Nanobody variants against a bacterial YdhG-like protein

The target is a bacterial YdhG-like domain-containing protein: MSQPINTVEEYMAQLPGDRKEDLARLRELIHQVAPNAKEIIKYKMPYYEQNGPLCAFASQKNYISLYILNTPVLQKNADLLGKLNIGKGCIRFKSIDRLPLDAIKKILKESVDANLAHYNDHC

The starting nanobody, numbered sequentially along its chain, is: QVQLVESGGGLVQAGGSLRLSCAASGNIDDDYVVGWYRQTPGSQRELVATIMMHPGGDAGNTNYVDSVKGRFTISGDNAKNTVYLQMSSLKPEDTAVYYCNLERIFYSGDEEYDYWGQGTQVTVSS

Predicted starting complex, target first:
């Protein structure tokens, strides 16, 4: 029987080897851009908050999903992602080697900034 | 805007089975989570099971609370944005109003974060 997954470490431990490597790189990227983000499990996936929802990722059967939770930020930068499969808030890819990492860093940084700006507007 | 309609509830004897459906309609263009909840009078709603939905994609991850593991199965039809709860080996303590909830994973600023159905009564007699 599978055990409940309560931490990102537990989530990562259950992954197949190549998926584990890719998601560990993605987790590190998120940490580099947003070192103060709260890292939790939500919806059975690693989920990040900093002044509001930031991002999440999941290993799907045939692809990796990266969710950019501030959808206007993703949509504004969609041209930087080339041929990737992009939904309203989701970037779907087969391996991290196909992900334009500089563009992803930019999107995450803008998401951090947008969350902070929205938070400050309430004051 | 998203609307949810539950169906499939009713009266059943202990040991019996029911299949609940939750059909979602409206603007659903990215991944989302559906949860089945249940509520008895005087209590808060209790999560029963969840499923990740991928419009046009593969079957999503599922999760169950311990009290229904092995008896309930949540499944989804991504093409129809419909989620099912197959309930088997029903017990009188499963009697409740069952609600589905759709929660968006992403934030768009001008859309509601989640949506609830109207509920469907399940009554399990001894």
């Amino acid at each position: 029987m599978s055990q409940p997954i309560n931490t990102v470490e537990e989530y990562m431990a259950q992954l197949p080897g190549d998926r584990k490597e890719d998601l560990a790189r993605l987790r590190e990227l998120i940490h580099q851009v947003a070192p103060n983000a709260k890292e939790i499990i939500k919806y059975k996936m690693p989920y990040y908050e900093q002044n509001g929802p930031l991002c999440a990722f999941a290993s799907q059967k045939n692809y990796i999903s990266l969710y950019i939770l501030n959808t206007p930020v993703l949509q504004k930068n969609a041209d930087l992602l080339g041929k990737l499969n992009i939904g309203k808030g989701c970037i779907r890819f087969k391996s991290i080697d196909r992900l334009p990492l500089d563009a992803i860093k930019k999107i995450l940084k803008e998401s951090v900034d947008a969350n902070l700006a929205h938070y400050n507007d309430h004051c | 805007q998203v609307q949810l309609v539950e169906s499939g509830g009713g009266l059943v004897q202990a040991g019996g089975s029911l299949r609940l459906s939750c059909a979602a309609s409206g603007n659903i263009d990215d991944d989302y989570v559906v949860g089945w909840y249940r509520q008895t009078p005087g209590s808060q709603r209790e999560l029963v099971a969840t499923i990740m939905m991928h419009p046009g994609g593969d079957a999503g991850n599922t999760n169950y609370v311990d009290s229904v593991k092995g008896r309930f199965t949540i499944s989804g039809d991504n093409a129809k944005n419909t989620v099912y709860l197959q309930m088997s080996s029903l017990k009188p303590e499963d009697t409740a109003v069952y609600y589905c909830n759709l929660e968006r994973i992403f934030y768009s600023g001008d859309e509601e974060y989640d949506y609830w159905g109207q509920g469907t009564q399940v009554t399990v007699s001894s």

Every structure and outcome here is a model prediction, not an experimental result.

Does the D31W, E103W, I105V, E111Q variant improve binding to the target?

Prediction: No, it is a large regression, and the model cannot place it reliably. In the starting nanobody, Asp31 in CDR1 bonds to target Tyr67 and Arg92. In CDR3, Glu103 and Ile105 meet target Tyr43, and Glu111 pairs with target Lys88. Losing the acids may be costly, but no substitution can be singled out.

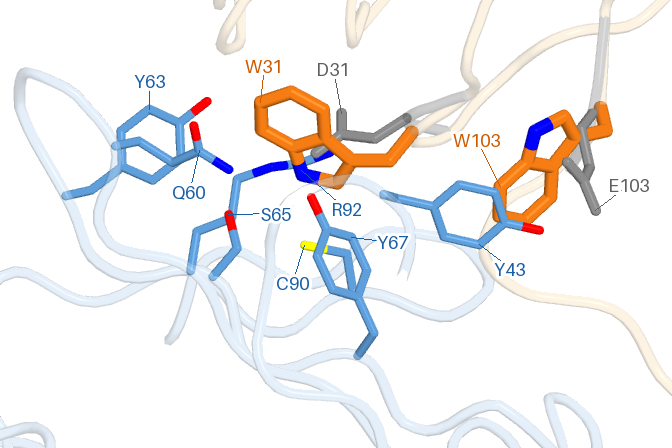
D31W and E103W overlaid on the earlier pose near target Tyr43, Tyr67 and Arg92, with old side chains gray, new ones orange and target residues blue. These views use one predicted model apiece and draw its polar contacts as dashes; the text goes by what most predictions agree on, which may be fewer bonds.

Is Y107H better, worse or the same as the starting design?

Prediction: Much worse, with no dependable binding pose. Tyr107 in CDR3 hydrogen-bonds through its backbone to target Leu69 and Thr71. Histidine could keep those bonds, so they do not explain the loss; perhaps tyrosine's larger ring helps seat the loop.

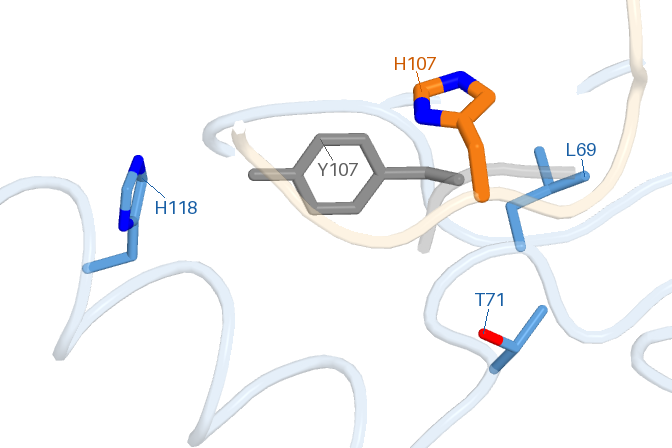
Y107H overlaid on the earlier pose near target Leu69 and Thr71.

Does combining T50Y, H54L, P55V and I105S favor or disfavor binding?

Prediction: It strongly favors binding, and this becomes the working design. The pose shifts. In CDR2, Tyr50 reaches target Tyr43 and Val55 grazes target Arg92, where neither predecessor had steady contact, while Leu54 gives up histidine's hydrogen bond to target Gln60. In CDR3, Ser105 touches Tyr43 more lightly than isoleucine, and Phe106 moves against that ring. New aromatic packing may help, though the four substitutions share the credit.

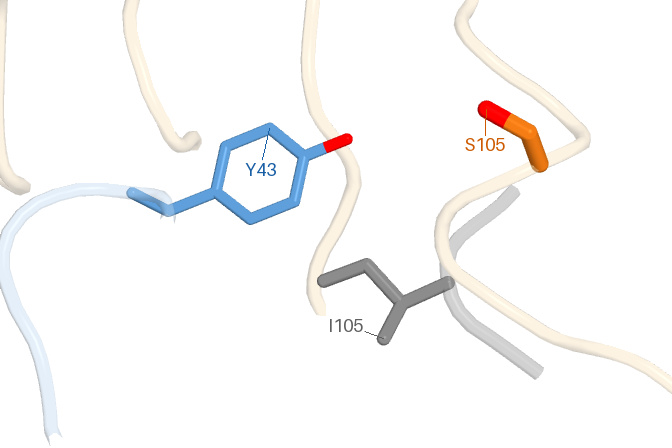
I105S beside target Tyr43, with the old binder overlaid on the new pose.

Could you say whether V55W with F106W is a favorable change?

Prediction: No, highly unfavorable. Binder Trp55 presses against target Arg92, and Trp106 meets the same target residues as phenylalanine: Tyr43, Met45, Tyr67 and Leu69. Binder Asp29 loses target Lys88. The added bulk may strain the fit, though the contacts give no clear cause.

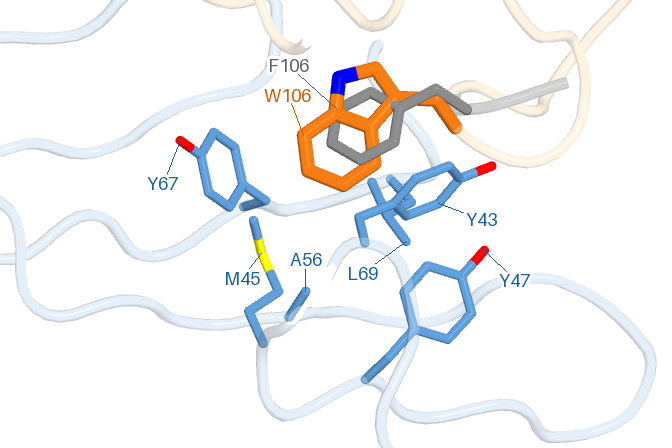
F106W among target Tyr43, Met45, Tyr67 and Leu69.

Are D30S and Y107R tolerated together without loss of affinity?

Prediction: No, much affinity is lost and the pose becomes uncertain. Asp30 in CDR1 hydrogen-bonds to the target backbone from Lys88 to Cys90 and pairs with Arg92, a charge pairing serine cannot make. Arginine also replaces the binder ring lying against target Leu69, Thr71 and Gly89. Either could be responsible.

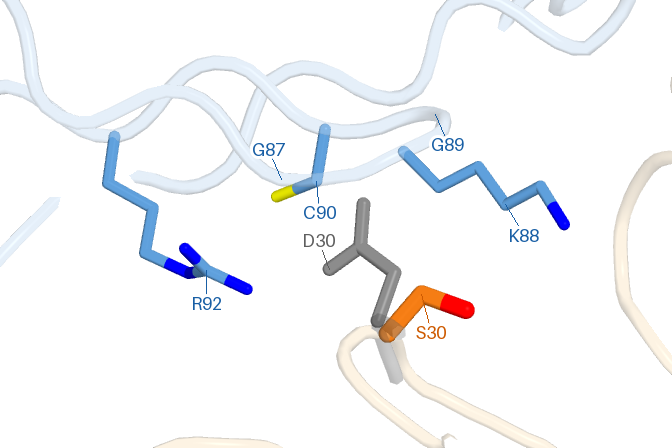
D30S beside target Lys88, Gly89, Cys90 and Arg92.

Does the V33E, S105W, S108L, G109W variant represent an improvement?

Prediction: No, a steep regression, without a settled pose. Binder Val33, which rests against target Tyr43, becomes charged. Three small CDR3 residues grow, including Ser108, which hydrogen-bonds to the backbone of target Leu69. Crowding is a plausible cause.

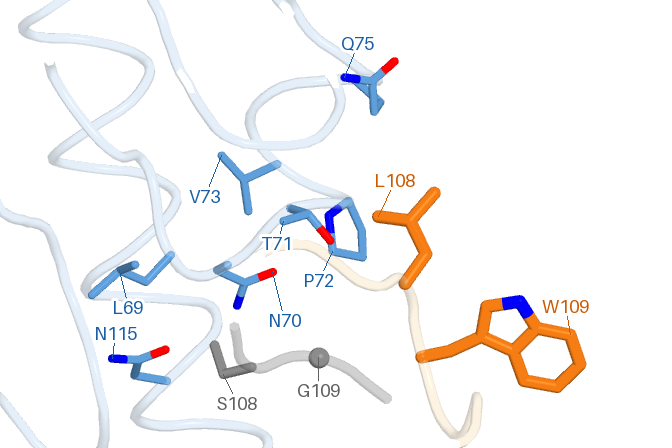
S108L and G109W overlaid on the earlier pose near target Leu69, Asn70 and Pro72.

Is M52W better, worse or the same as the working design?

Prediction: Far worse; the model finds no convincing placement. Met52 in CDR2 lies against target Met45. A flexible methionine can mold itself to a neighbor, whereas a broad, rigid indole probably does not fit here.

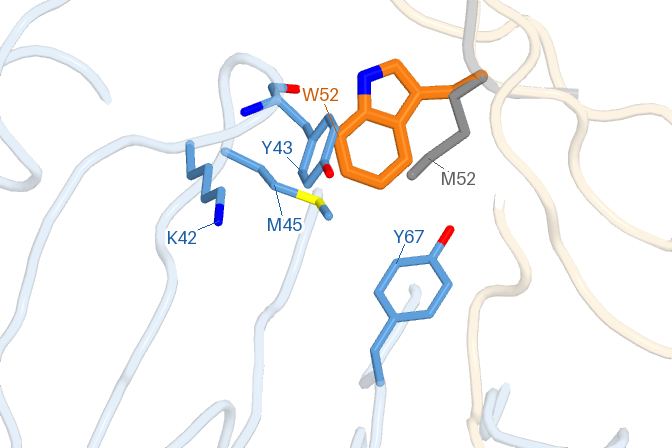
M52W overlaid on the earlier pose near target Tyr43 and Met45.

Does D31Y favor or disfavor binding?

Prediction: It strongly disfavors binding and leaves the pose unresolved. Binder Asp31 hydrogen-bonds to target Tyr67 and forms a salt bridge with target Arg92. Tyrosine is neutral and much larger, so this lone substitution suggests the site needs a compact acid.

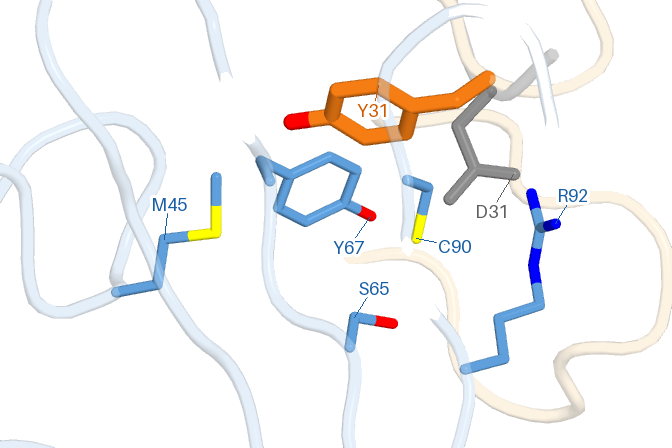
D31Y overlaid on the earlier pose near target Tyr67 and Arg92.

Would D29W, D30W, D31I and V33L together be a favorable change?

Prediction: No, very unfavorable, with no trustworthy pose. Three CDR1 aspartates facing target Lys88 and Arg92 become hydrophobic, and the residue against target Tyr43 grows. Removing the charges that complement this basic patch probably hurts, although the individual effects are inseparable.

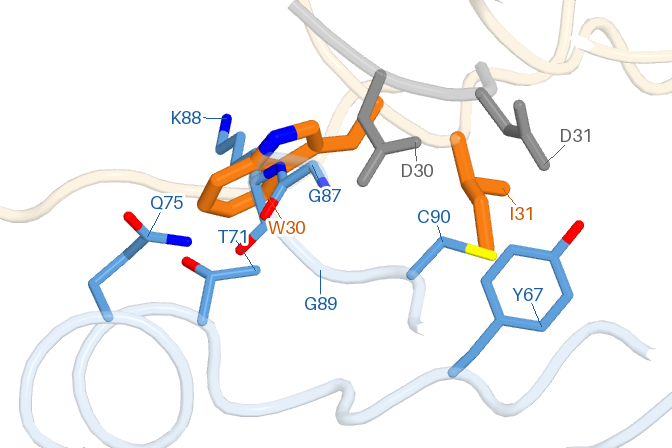
D30W and D31I overlaid on the earlier pose near target Tyr67, Lys88 and Cys90.

Is D29I tolerated without loss of affinity?

Prediction: Yes, with affinity about unchanged, though the working design keeps aspartate. Binder Asp29 leans on target Lys88, whereas isoleucine finds no lasting partner. The pose shifts: binder Asp30 also loses Lys88, while Val33, Tyr37 and Tyr50 gain target Lys44. These gains may offset the losses.

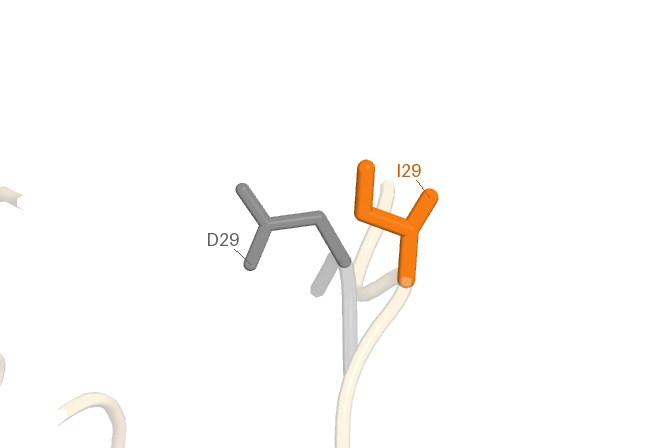
D29I, with the old binder overlaid on the new pose and no target residue close enough to draw.

Does the L54I variant improve binding?

Prediction: No, it is a large step backward. In CDR2, isoleucine sits more firmly than leucine against target Gln60 and Tyr63. Binder Ser105 gains a hydrogen bond to target Tyr43, and Asp29 loses target Lys88. These contacts do not account for so large a drop.

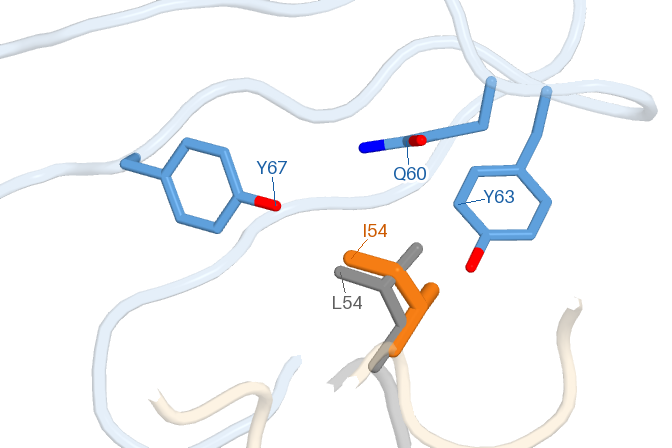
L54I beside target Gln60, Tyr63 and Tyr67.

How does D31W with G56I compare with the working design?

Prediction: Much worse, and the model cannot settle on a pose. Binder Asp31's bonds to target Tyr67 and Arg92 are again sacrificed, consistent with the need for a small acid. Isoleucine may also restrict CDR2 where Gly56 brushes target Tyr63.

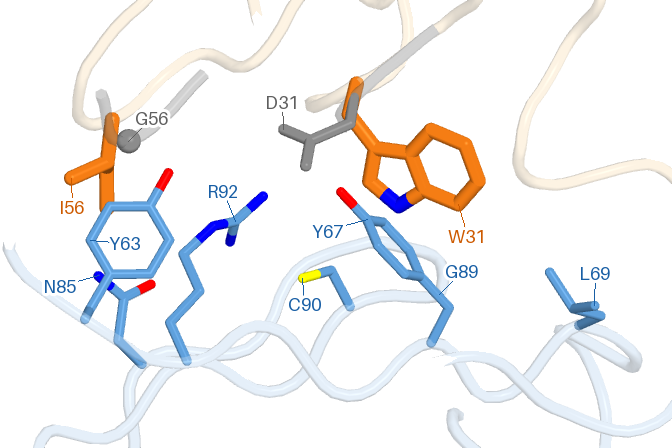
D31W and G56I overlaid on the earlier pose near target Tyr63, Tyr67 and Arg92.

Does pairing D30G with V55E favor or disfavor binding?

Prediction: It favors binding, and both substitutions enter the working design. Binder Gly30 only skims target Lys88, but Glu55 takes over much of Asp30's role, hydrogen-bonding to the Lys88 backbone and pairing with target Arg92. The site thus seems to accept an acid from either CDR1 or CDR2. As the pose shifts, binder Asp29 forms a salt bridge with Lys88, and Tyr37 and Tyr50 engage target Lys44.

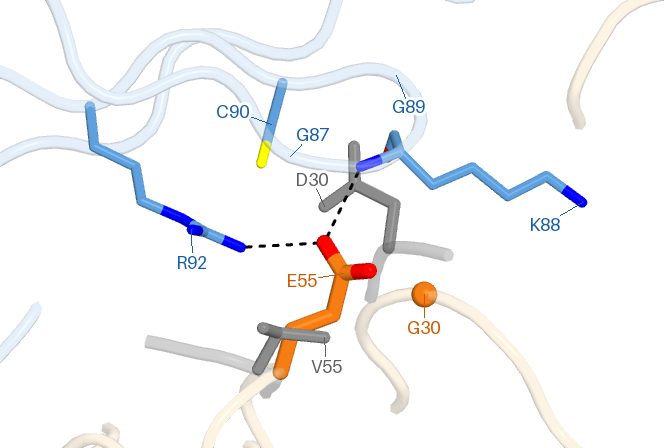
D30G and V55E beside target Gly87, Lys88 and Arg92.

Could you say whether F106W with Y107D is favorable?

Prediction: No, unfavorable. Binder Phe106 touches the target only lightly in the working design, and tryptophan fits more closely against target Tyr43, Met45, Tyr67 and Leu69. Asp107, however, loses tyrosine's contacts with target Lys88 and Gly89, including a hydrogen bond to the backbone. That loss may outweigh the added packing, though neither change is isolated.

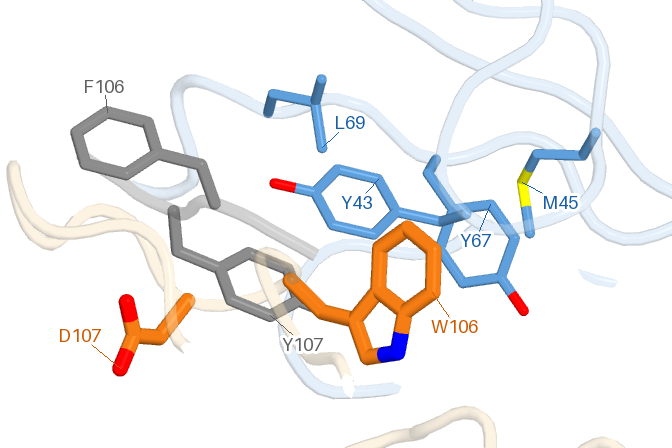
F106W and Y107D near target Tyr43, Tyr67 and Leu69, with the old binder overlaid on the new pose.

Is F106P tolerated without loss of affinity?

Prediction: Yes, affinity even improves, and proline is kept. Like phenylalanine, it makes only glancing contact with target Tyr43, Tyr47 and Leu69, and it adds target Pro53. Binder Ser105 now rests against Tyr47 and hydrogen-bonds to it, while Glu112 loses its salt bridge to target Lys42. Proline may hold CDR3 in a helpful shape.

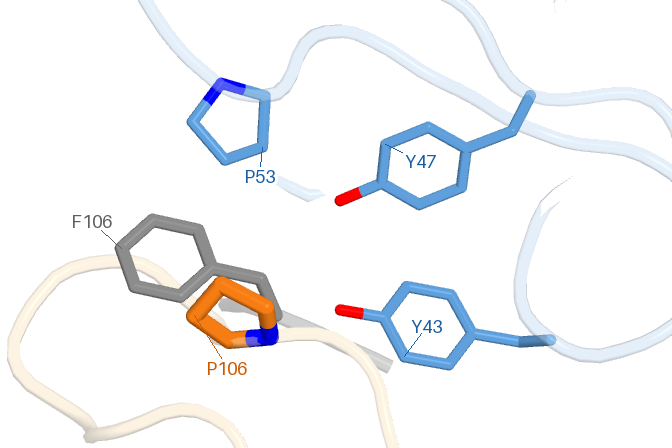
F106P beside target Tyr43, Tyr47 and Pro53.

The best design overall, predicted to bind far better than the start, carries D30G, T50Y, H54L, P55E, I105S and F106P: QVQLVESGGGLVQAGGSLRLSCAASGNIDGDYVVGWYRQTPGSQRELVAYIMMLEGGDAGNTNYVDSVKGRFTISGDNAKNTVYLQMSSLKPEDTAVYYCNLERSPYSGDEEYDYWGQGTQVTVSS

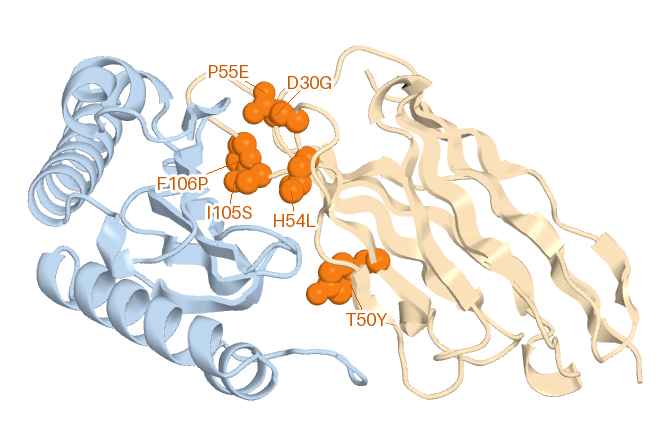
The final complex, with the target pale blue, the binder pale orange and side chains that differ from the start as orange spheres.

What does this target want from a binder?

The predictions favor acids facing target Lys88 and Arg92: aspartate at binder position 31, which also bonds to target Tyr67, and glutamate at 55, alongside glycine at 30. In CDR2 they favor flexible Met52 against target Met45, leucine over isoleucine at 54, and Tyr50, which joins framework Tyr37 and CDR3 Glu103 around target Lys44.

In CDR3 they favor compact Ser105 and Pro106 near target Tyr43 and Tyr47, tyrosine at 107 across target Leu69, Thr71, Lys88 and Gly89, and Ser108 bonded to the Leu69 backbone. They argue against replacing Asp31 or Tyr107 and against added bulk: every variant introducing tryptophan fares worse, even when it makes closer contact.